# Mutations in a minibinder against an EthD family reductase

Target, an EthD family reductase from the Terrabacteria group (possibly a single domain): MIRLQIFFAVDDDDRDAFEQMYHTVYVPALQRQQGYLGCSLLRRYPADVLDEFGGTPVPYTYQLELDFDTEENRRRWAASDDHEHAWTQASALATSVQSCGYDVVAAEPSVAPHAGPESRT

Starting binder, 64 residues: MKLTQEEAVEILRGVYRAYKQAPSEEEGLEAAAELLEEIREEYGDENAERIARYFEKAVPNANV

The two are predicted to dock like this:
């Protein structure tokens, strides 16, 4: 099992459009792929919350994580028309993009996330 | 005249496809550069620079 992490810097004015693109374009594109195992989109904490947390600011505001069963299926995804459509949409909305890939060497059972985010106040 | 986001991304897909279909990285970048010049002639400098910025972000991580 492999995991890709894609780091996007997205201007505040484009956050709603970026999250909508993830739900309406990126997720459906991934769900059609052979070997797709799951994905998630992480939104970085606001800077003031990160300061209270003690975290170091990073140069990106979103992290997309996606899992494939094999490297062959990841390559097939990267070469697909579905990837072309999703990737060009995401890249156009970001001010910068970086990525890393991992072999998943260990994983523990997790609790399924609740529907919708809660307000942080 | 400013392209809409949808129009700009549709044009970007054509540039990106030409890059990916080329037999080498160098030939892909040359094909993309030729298309970006055509886009500049048709849609003007501001739109072409916008699409070039999108292309530059898409290319380094094209396999994720």
């Amino acid at each position: 099992m492999i995991r890709l992490q894609i780091f996007f810097a997205v201007d505040d004015d484009d956050r709603d459009a970026f999250e909508q693109m993830y739900h309406t374009v990126y997720v459906p594109a991934l769900q059609r792929q052979q070997g797709y195992l799951g994905c998630s989109l992480l939104r970085r904490y606001p800077a003031d919350v990160l300061d209270e947390f003690g975290g170091t600011p990073v140069p990106y505001t979103y992290q997309l994580e996606l899992d494939f069963d094999t490297e062959e299926n990841r390559r097939r995804w990267a070469a697909s028309d579905d990837h072309e459509h999703a990737w060009t949409q995401a890249s156009a909305l970001a001010t910068s993009v970086q990525s890393c890939g991992y072999d998943v060497v260990a994983a523990e059972p997790s609790v399924a996330p609740h529907a919708g985010p809660e307000s942080r106040t | 005249m400013k392209l809409t986001q949808e129009e700009a991304v549709e044009i970007l897909r054509g540039v990106y496809r030409a890059y990916k279909q080329a037999p080498s990285e160098e030939e892909g970048l040359e094909a993309a550069a030729e298309l970006l010049e055509e886009i500049r002639e048709e849609y003007g400098d501001e739109n072409a620079e916008r699409i070039a910025r999108y292309f530059e972000k898409a290319v380094p991580n094209a396999n994720v």

The site comprises a largely helical stretch of the target from R74 to L93, the loop residue A94, and strand residues L4, I6 and T95–S99. Binder helix 1 lies against target E84, H85, W87, T88 and Q89. Helix 3 meets W87 and the region from S91 to T95, while the binder's C-terminal loop reaches the strands, R74 and W77.

All structures and binding changes described here come from computation, not experiment. Mutations always refer to the binder, and each candidate is built from and compared with the running best, initially the starting design.

## 1. N61H

N61H leaves predicted binding about the same and is not kept. In the binder's terminal loop, N61 packs against target W87, V97 and Q98 and hydrogen-bonds to S99 and the backbones of V97 and S99. Histidine, also polar, trades the S99 backbone bond for packing on that residue and preserves the rest.

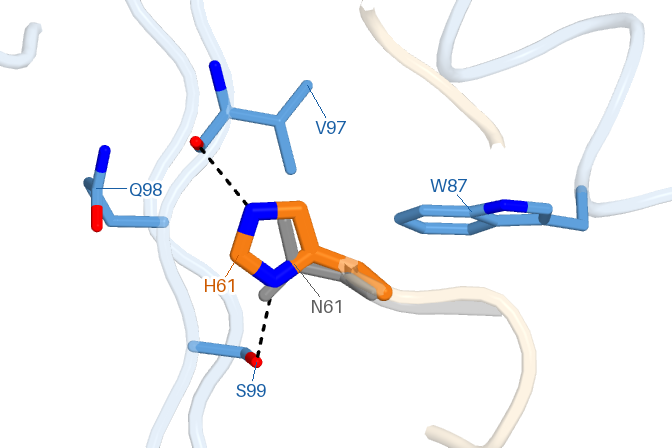
N61H beside target W87, V97, Q98 and S99, with the old side chain gray, the new one orange and target residues blue. The close-ups each come from a single predicted structure, whose polar contacts are dashed; the discussion ignores those that don't recur across predictions.

## 2. A58K

A58K is predicted to bind far more weakly. A58, in helix 3, hydrogen-bonds to target W87 through its backbone. The mutant cannot be placed reliably, but so close an approach may leave no room for a long, charged side chain.

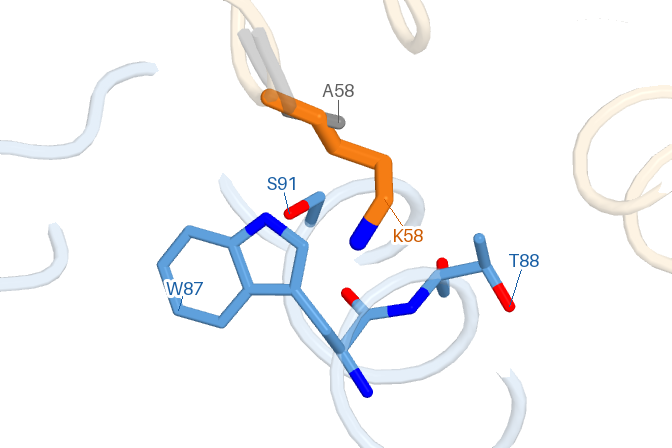
A58K overlaid on the earlier pose, near target W87, T88 and S91.

## 3. K57F and N61T

Together, K57F and N61T are expected to hurt. Binder K57, in helix 3, packs against target A94 and T95 and bonds to the backbones of S91 and A94. Phenylalanine cannot donate side-chain hydrogen bonds, and threonine has less reach than asparagine. The new contacts are uncertain, and either mutation could be responsible.

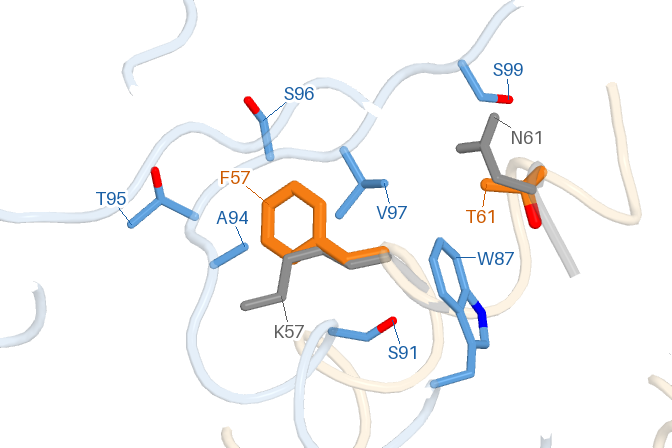
K57F and N61T superimposed on the earlier pose, with target W87, S91, A94–V97 and S99.

## 4. V9Y and R13K

The V9Y and R13K pair makes no appreciable difference to predicted binding and is not retained. In helix 1, Y9 keeps valine's contact with target Q89 but loses T88. K13 gives up arginine's salt bridge to E84, instead packing against E84 and T88 and hydrogen-bonding to H85. Binder K57 and V64 gain bonds to target A92 and H83, respectively, so gains may offset losses.

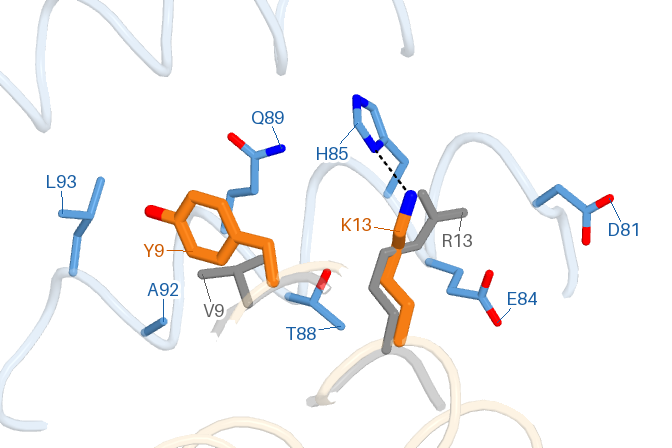
V9Y and R13K facing target E84, H85, T88 and Q89.

## 5. R17Q

R17Q gives a poorer predicted binder. R17, in helix 1, packs against target E84 and forms a salt bridge with it. Neutral glutamine cannot supply that charge pairing, a plausible cause, although the mutant's position on the target is unresolved.

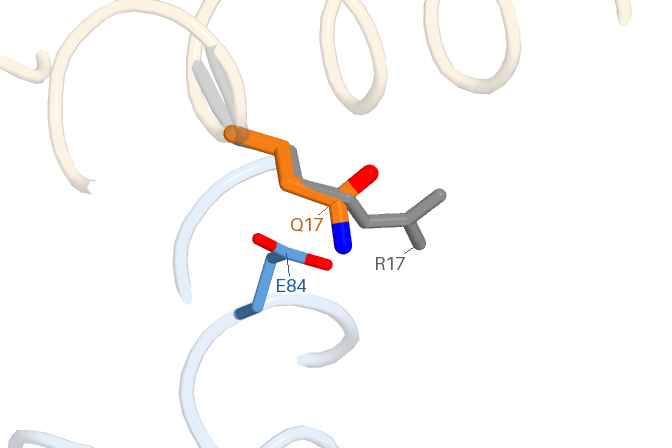
R17Q next to target E84.

## 6. V9H

The predicted effect of V9H is negative. Valine rests against target T88 and Q89, whereas the histidine variant has no dependable pose. Size alone is an unconvincing explanation, since the larger tyrosine is tolerated alongside R13K. Histidine's polar ring may suit this contact less well.

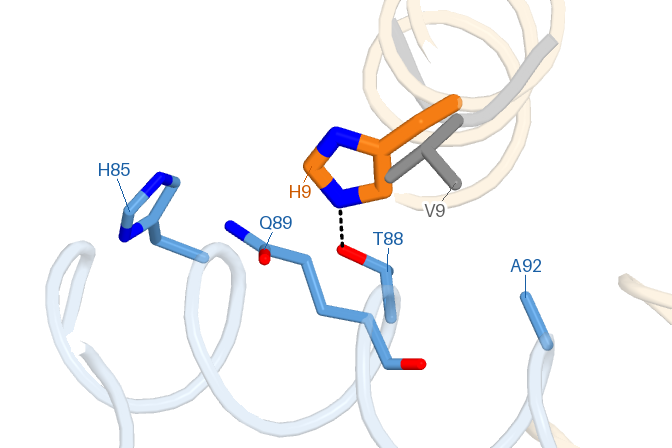
V9H with target H85, T88, Q89 and A92.

## 7. K57Y and A62E

K57Y with A62E is computed to be strongly unfavorable. Tyrosine replaces the flexible lysine that bonds to the target backbone at S91 and A94. Glutamate adds charge where the binder's loop only grazes target A78, H83 and W87. No trustworthy arrangement emerges, and the two effects cannot be separated.

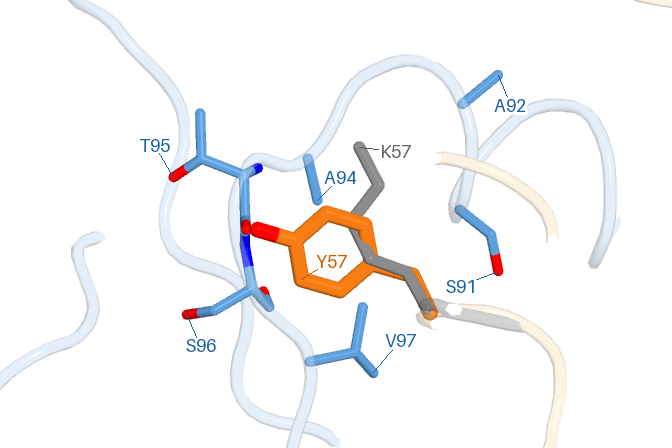
K57Y laid over the earlier pose, beside target S91, A92 and A94–V97.

## 8. R13L and A58D

Combining R13L and A58D is expected to hurt severely. Leucine cannot reproduce the salt bridge from binder R13 to target E84, and aspartate brings a charge to the close approach at W87. Either could contribute, and the model leaves the resulting contacts undetermined.

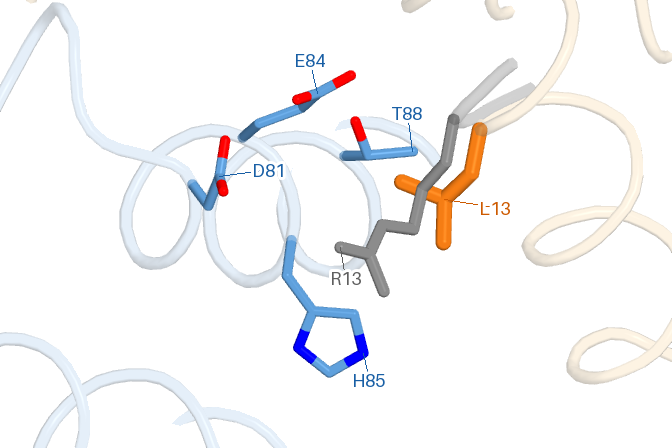
R13L near target D81, E84, H85 and T88.

## 9. Y54I

Y54I is predicted to bind more weakly. The helix 3 tyrosine packs against target A92, while isoleucine touches both S91 and A92. These contacts do not explain the loss; the aromatic ring may fit better or help support the binder's fold.

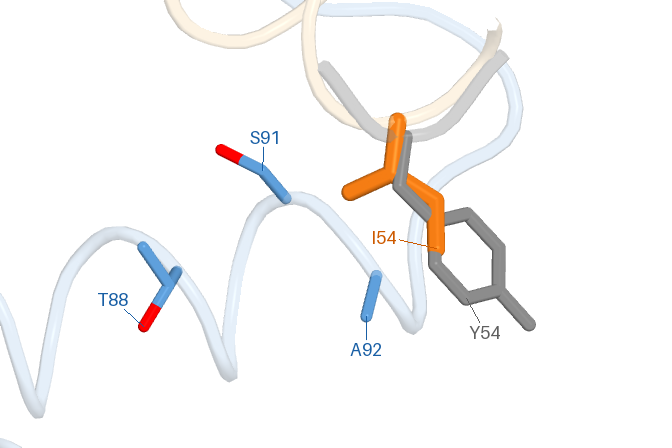
Y54I opposite target T88, S91 and A92.

## 10. R13M and Y54F

R13M plus Y54F yields a poorer predicted binder, whose placement is uncertain. Methionine keeps much of arginine's length but lacks the charge that pairs with target E84. Phenylalanine keeps the ring that meets A92 but drops its hydroxyl. Neither mutation is tested alone.

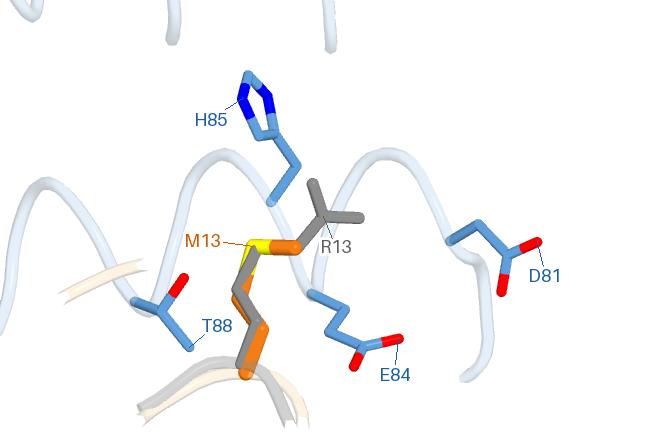
R13M alongside target D81, E84, H85 and T88.

## 11. A62P

A62P is predicted to be roughly neutral and is not adopted. Like alanine, proline only brushes target A78 and H83. The faint contact with W87 disappears, as does the packing of binder N61 against target V97. The loop appears to tolerate a more rigid residue here.

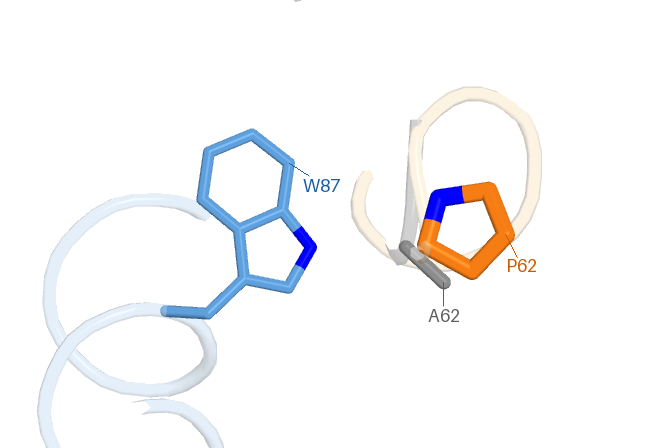
A62P near target W87.

## 12. R13N

R13N is computed to be unfavorable. Arginine pairs with target E84 and lies across H85 and T88, whereas asparagine is short and neutral. The mutant's binding mode is unclear, but the tolerance of lysine in candidate 4 suggests that length and positive charge together suit this acidic patch.

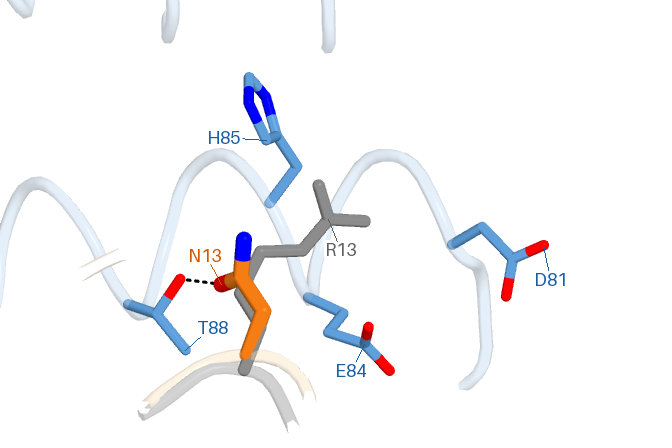
R13N with target D81, E84, H85 and T88.

## 13. K57L

The predicted effect of K57L is negative, and the variant is not docked convincingly. Leucine could supply packing against target A94 and T95, but lacks an amino group to bond with backbone carbonyls. Losing that ability would also fit the results for the pairs containing K57F and K57Y.

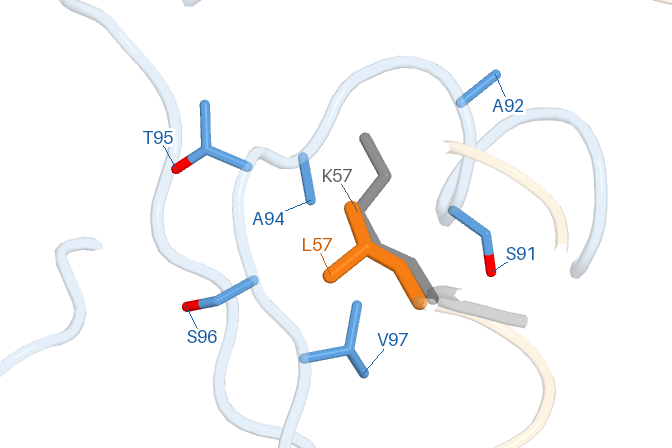
K57L mapped onto the earlier pose, near target S91, A92 and A94–V97.

## 14. Y16F

Y16F is predicted to bind far more tightly and becomes the running best. In helix 1, both rings pack against target E84, W87 and T88, so the contacts alone do not account for the gain. Tyrosine's hydroxyl makes no hydrogen bond to the target, and removing it may avoid the cost of burying an unpaired polar group.

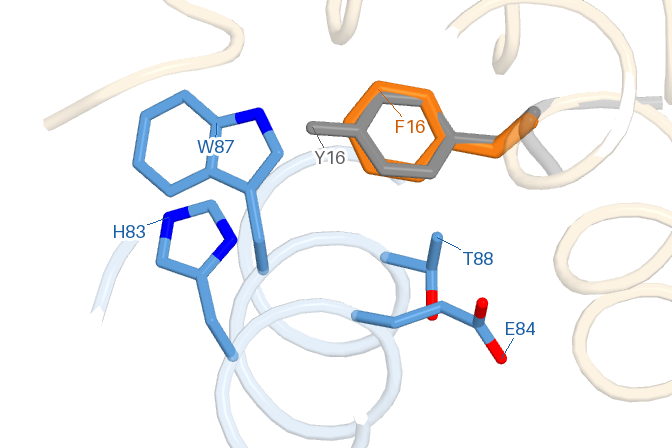
Y16F against target H83, E84, W87 and T88.

## 15. N61H

N61H, now on the Y16F background, is predicted to bind far more weakly. Here binder N61 packs against target W87, V97 and Q98 and bonds to S99 and the V97 backbone. The histidine variant has no reliable pose, leaving the contrast with candidate 1 unexplained. A mutation's predicted effect can evidently depend on the rest of the sequence.

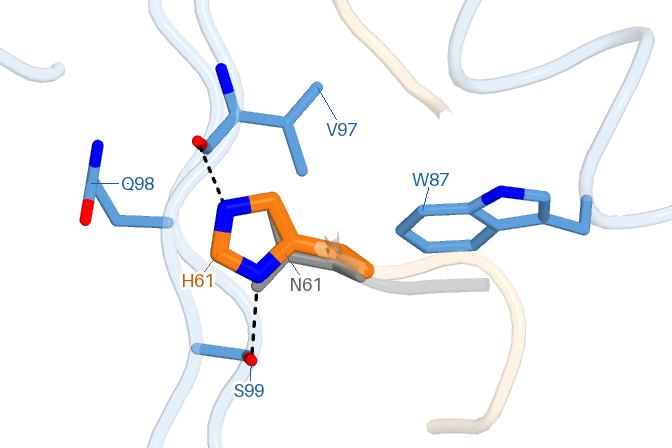
N61H in the Y16F background, with target W87, V97, Q98 and S99.

## 16. L12R and A62G

L12R together with A62G is computed to be highly unfavorable. Arginine puts a charge where the helix 1 leucine packs against target T88, and glycine may loosen the terminal loop. With the pose in doubt and neither mutation isolated, the cause remains open.

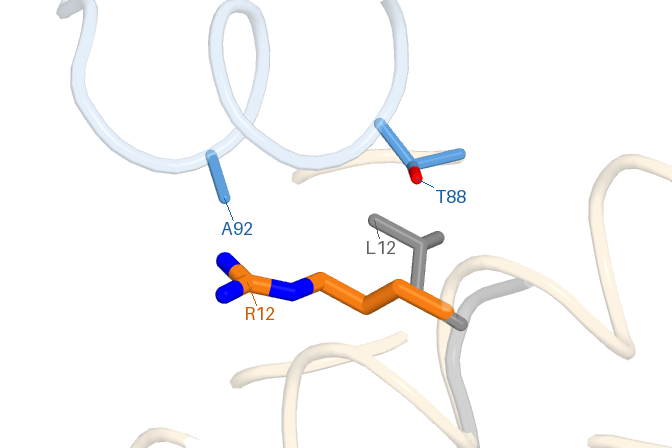
L12R placed on the earlier pose, beside target T88 and A92.

## 17. L29Y and A33G

L29Y and A33G jointly give a better predicted binder, which becomes the running best. Both positions lie in helix 2, and neither makes sustained contact with the target before or after mutation. Interface contacts therefore offer no direct explanation. A larger and a smaller side chain might adjust the binder's internal packing, but neither can be credited individually.

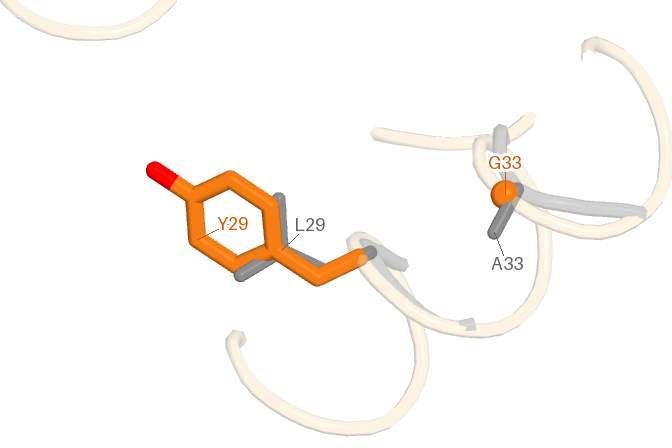
L29Y and A33G, with no target residue close enough to be drawn.

## The final design and what the target favors

The best design overall carries Y16F, L29Y and A33G: MKLTQEEAVEILRGVFRAYKQAPSEEEGYEAAGELLEEIREEYGDENAERIARYFEKAVPNANV

It is predicted to bind far more tightly than the starting design, through a confidently modelled interface that preserves nearly all the original contacts.

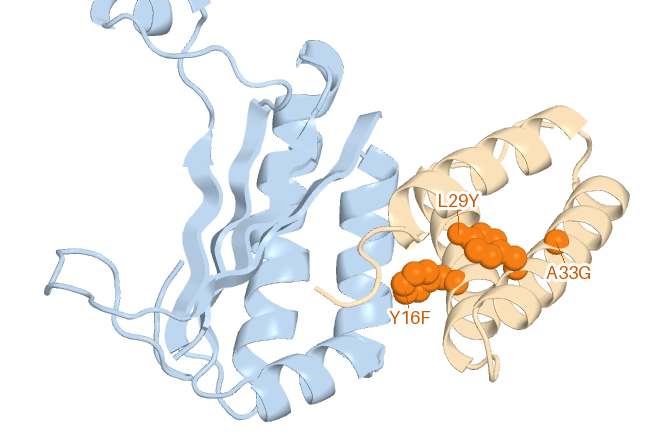
The final complex, with the target pale blue, the binder pale orange and the mutated side chains as orange spheres.

On binder helix 1, the predictions favor phenylalanine at position 16, against target E84, W87 and T88, and long, positive side chains at 13 and 17 beside E84. Nonpolar V9 and L12 cover T88. On helix 3, they favor tyrosine at 54 against target A92, lysine at 57 for backbone bonds around S91–A94, and a small residue at 58 beside W87. In the loop, asparagine at 61 is the safer partner for target V97–S99, while binder N63 and V64 provide backbone bonds to target R74, W77 and H83. Away from the interface, Y29 and G33 are favored as a pair.

The predictions argue against a hydroxyl on the ring at 16, neutral residues at 13 or 17, a hydrophobic replacement at 57, and bulk or charge at 58. They also disfavor isoleucine at 54 and histidine at 9 or, once F16 is present, at 61.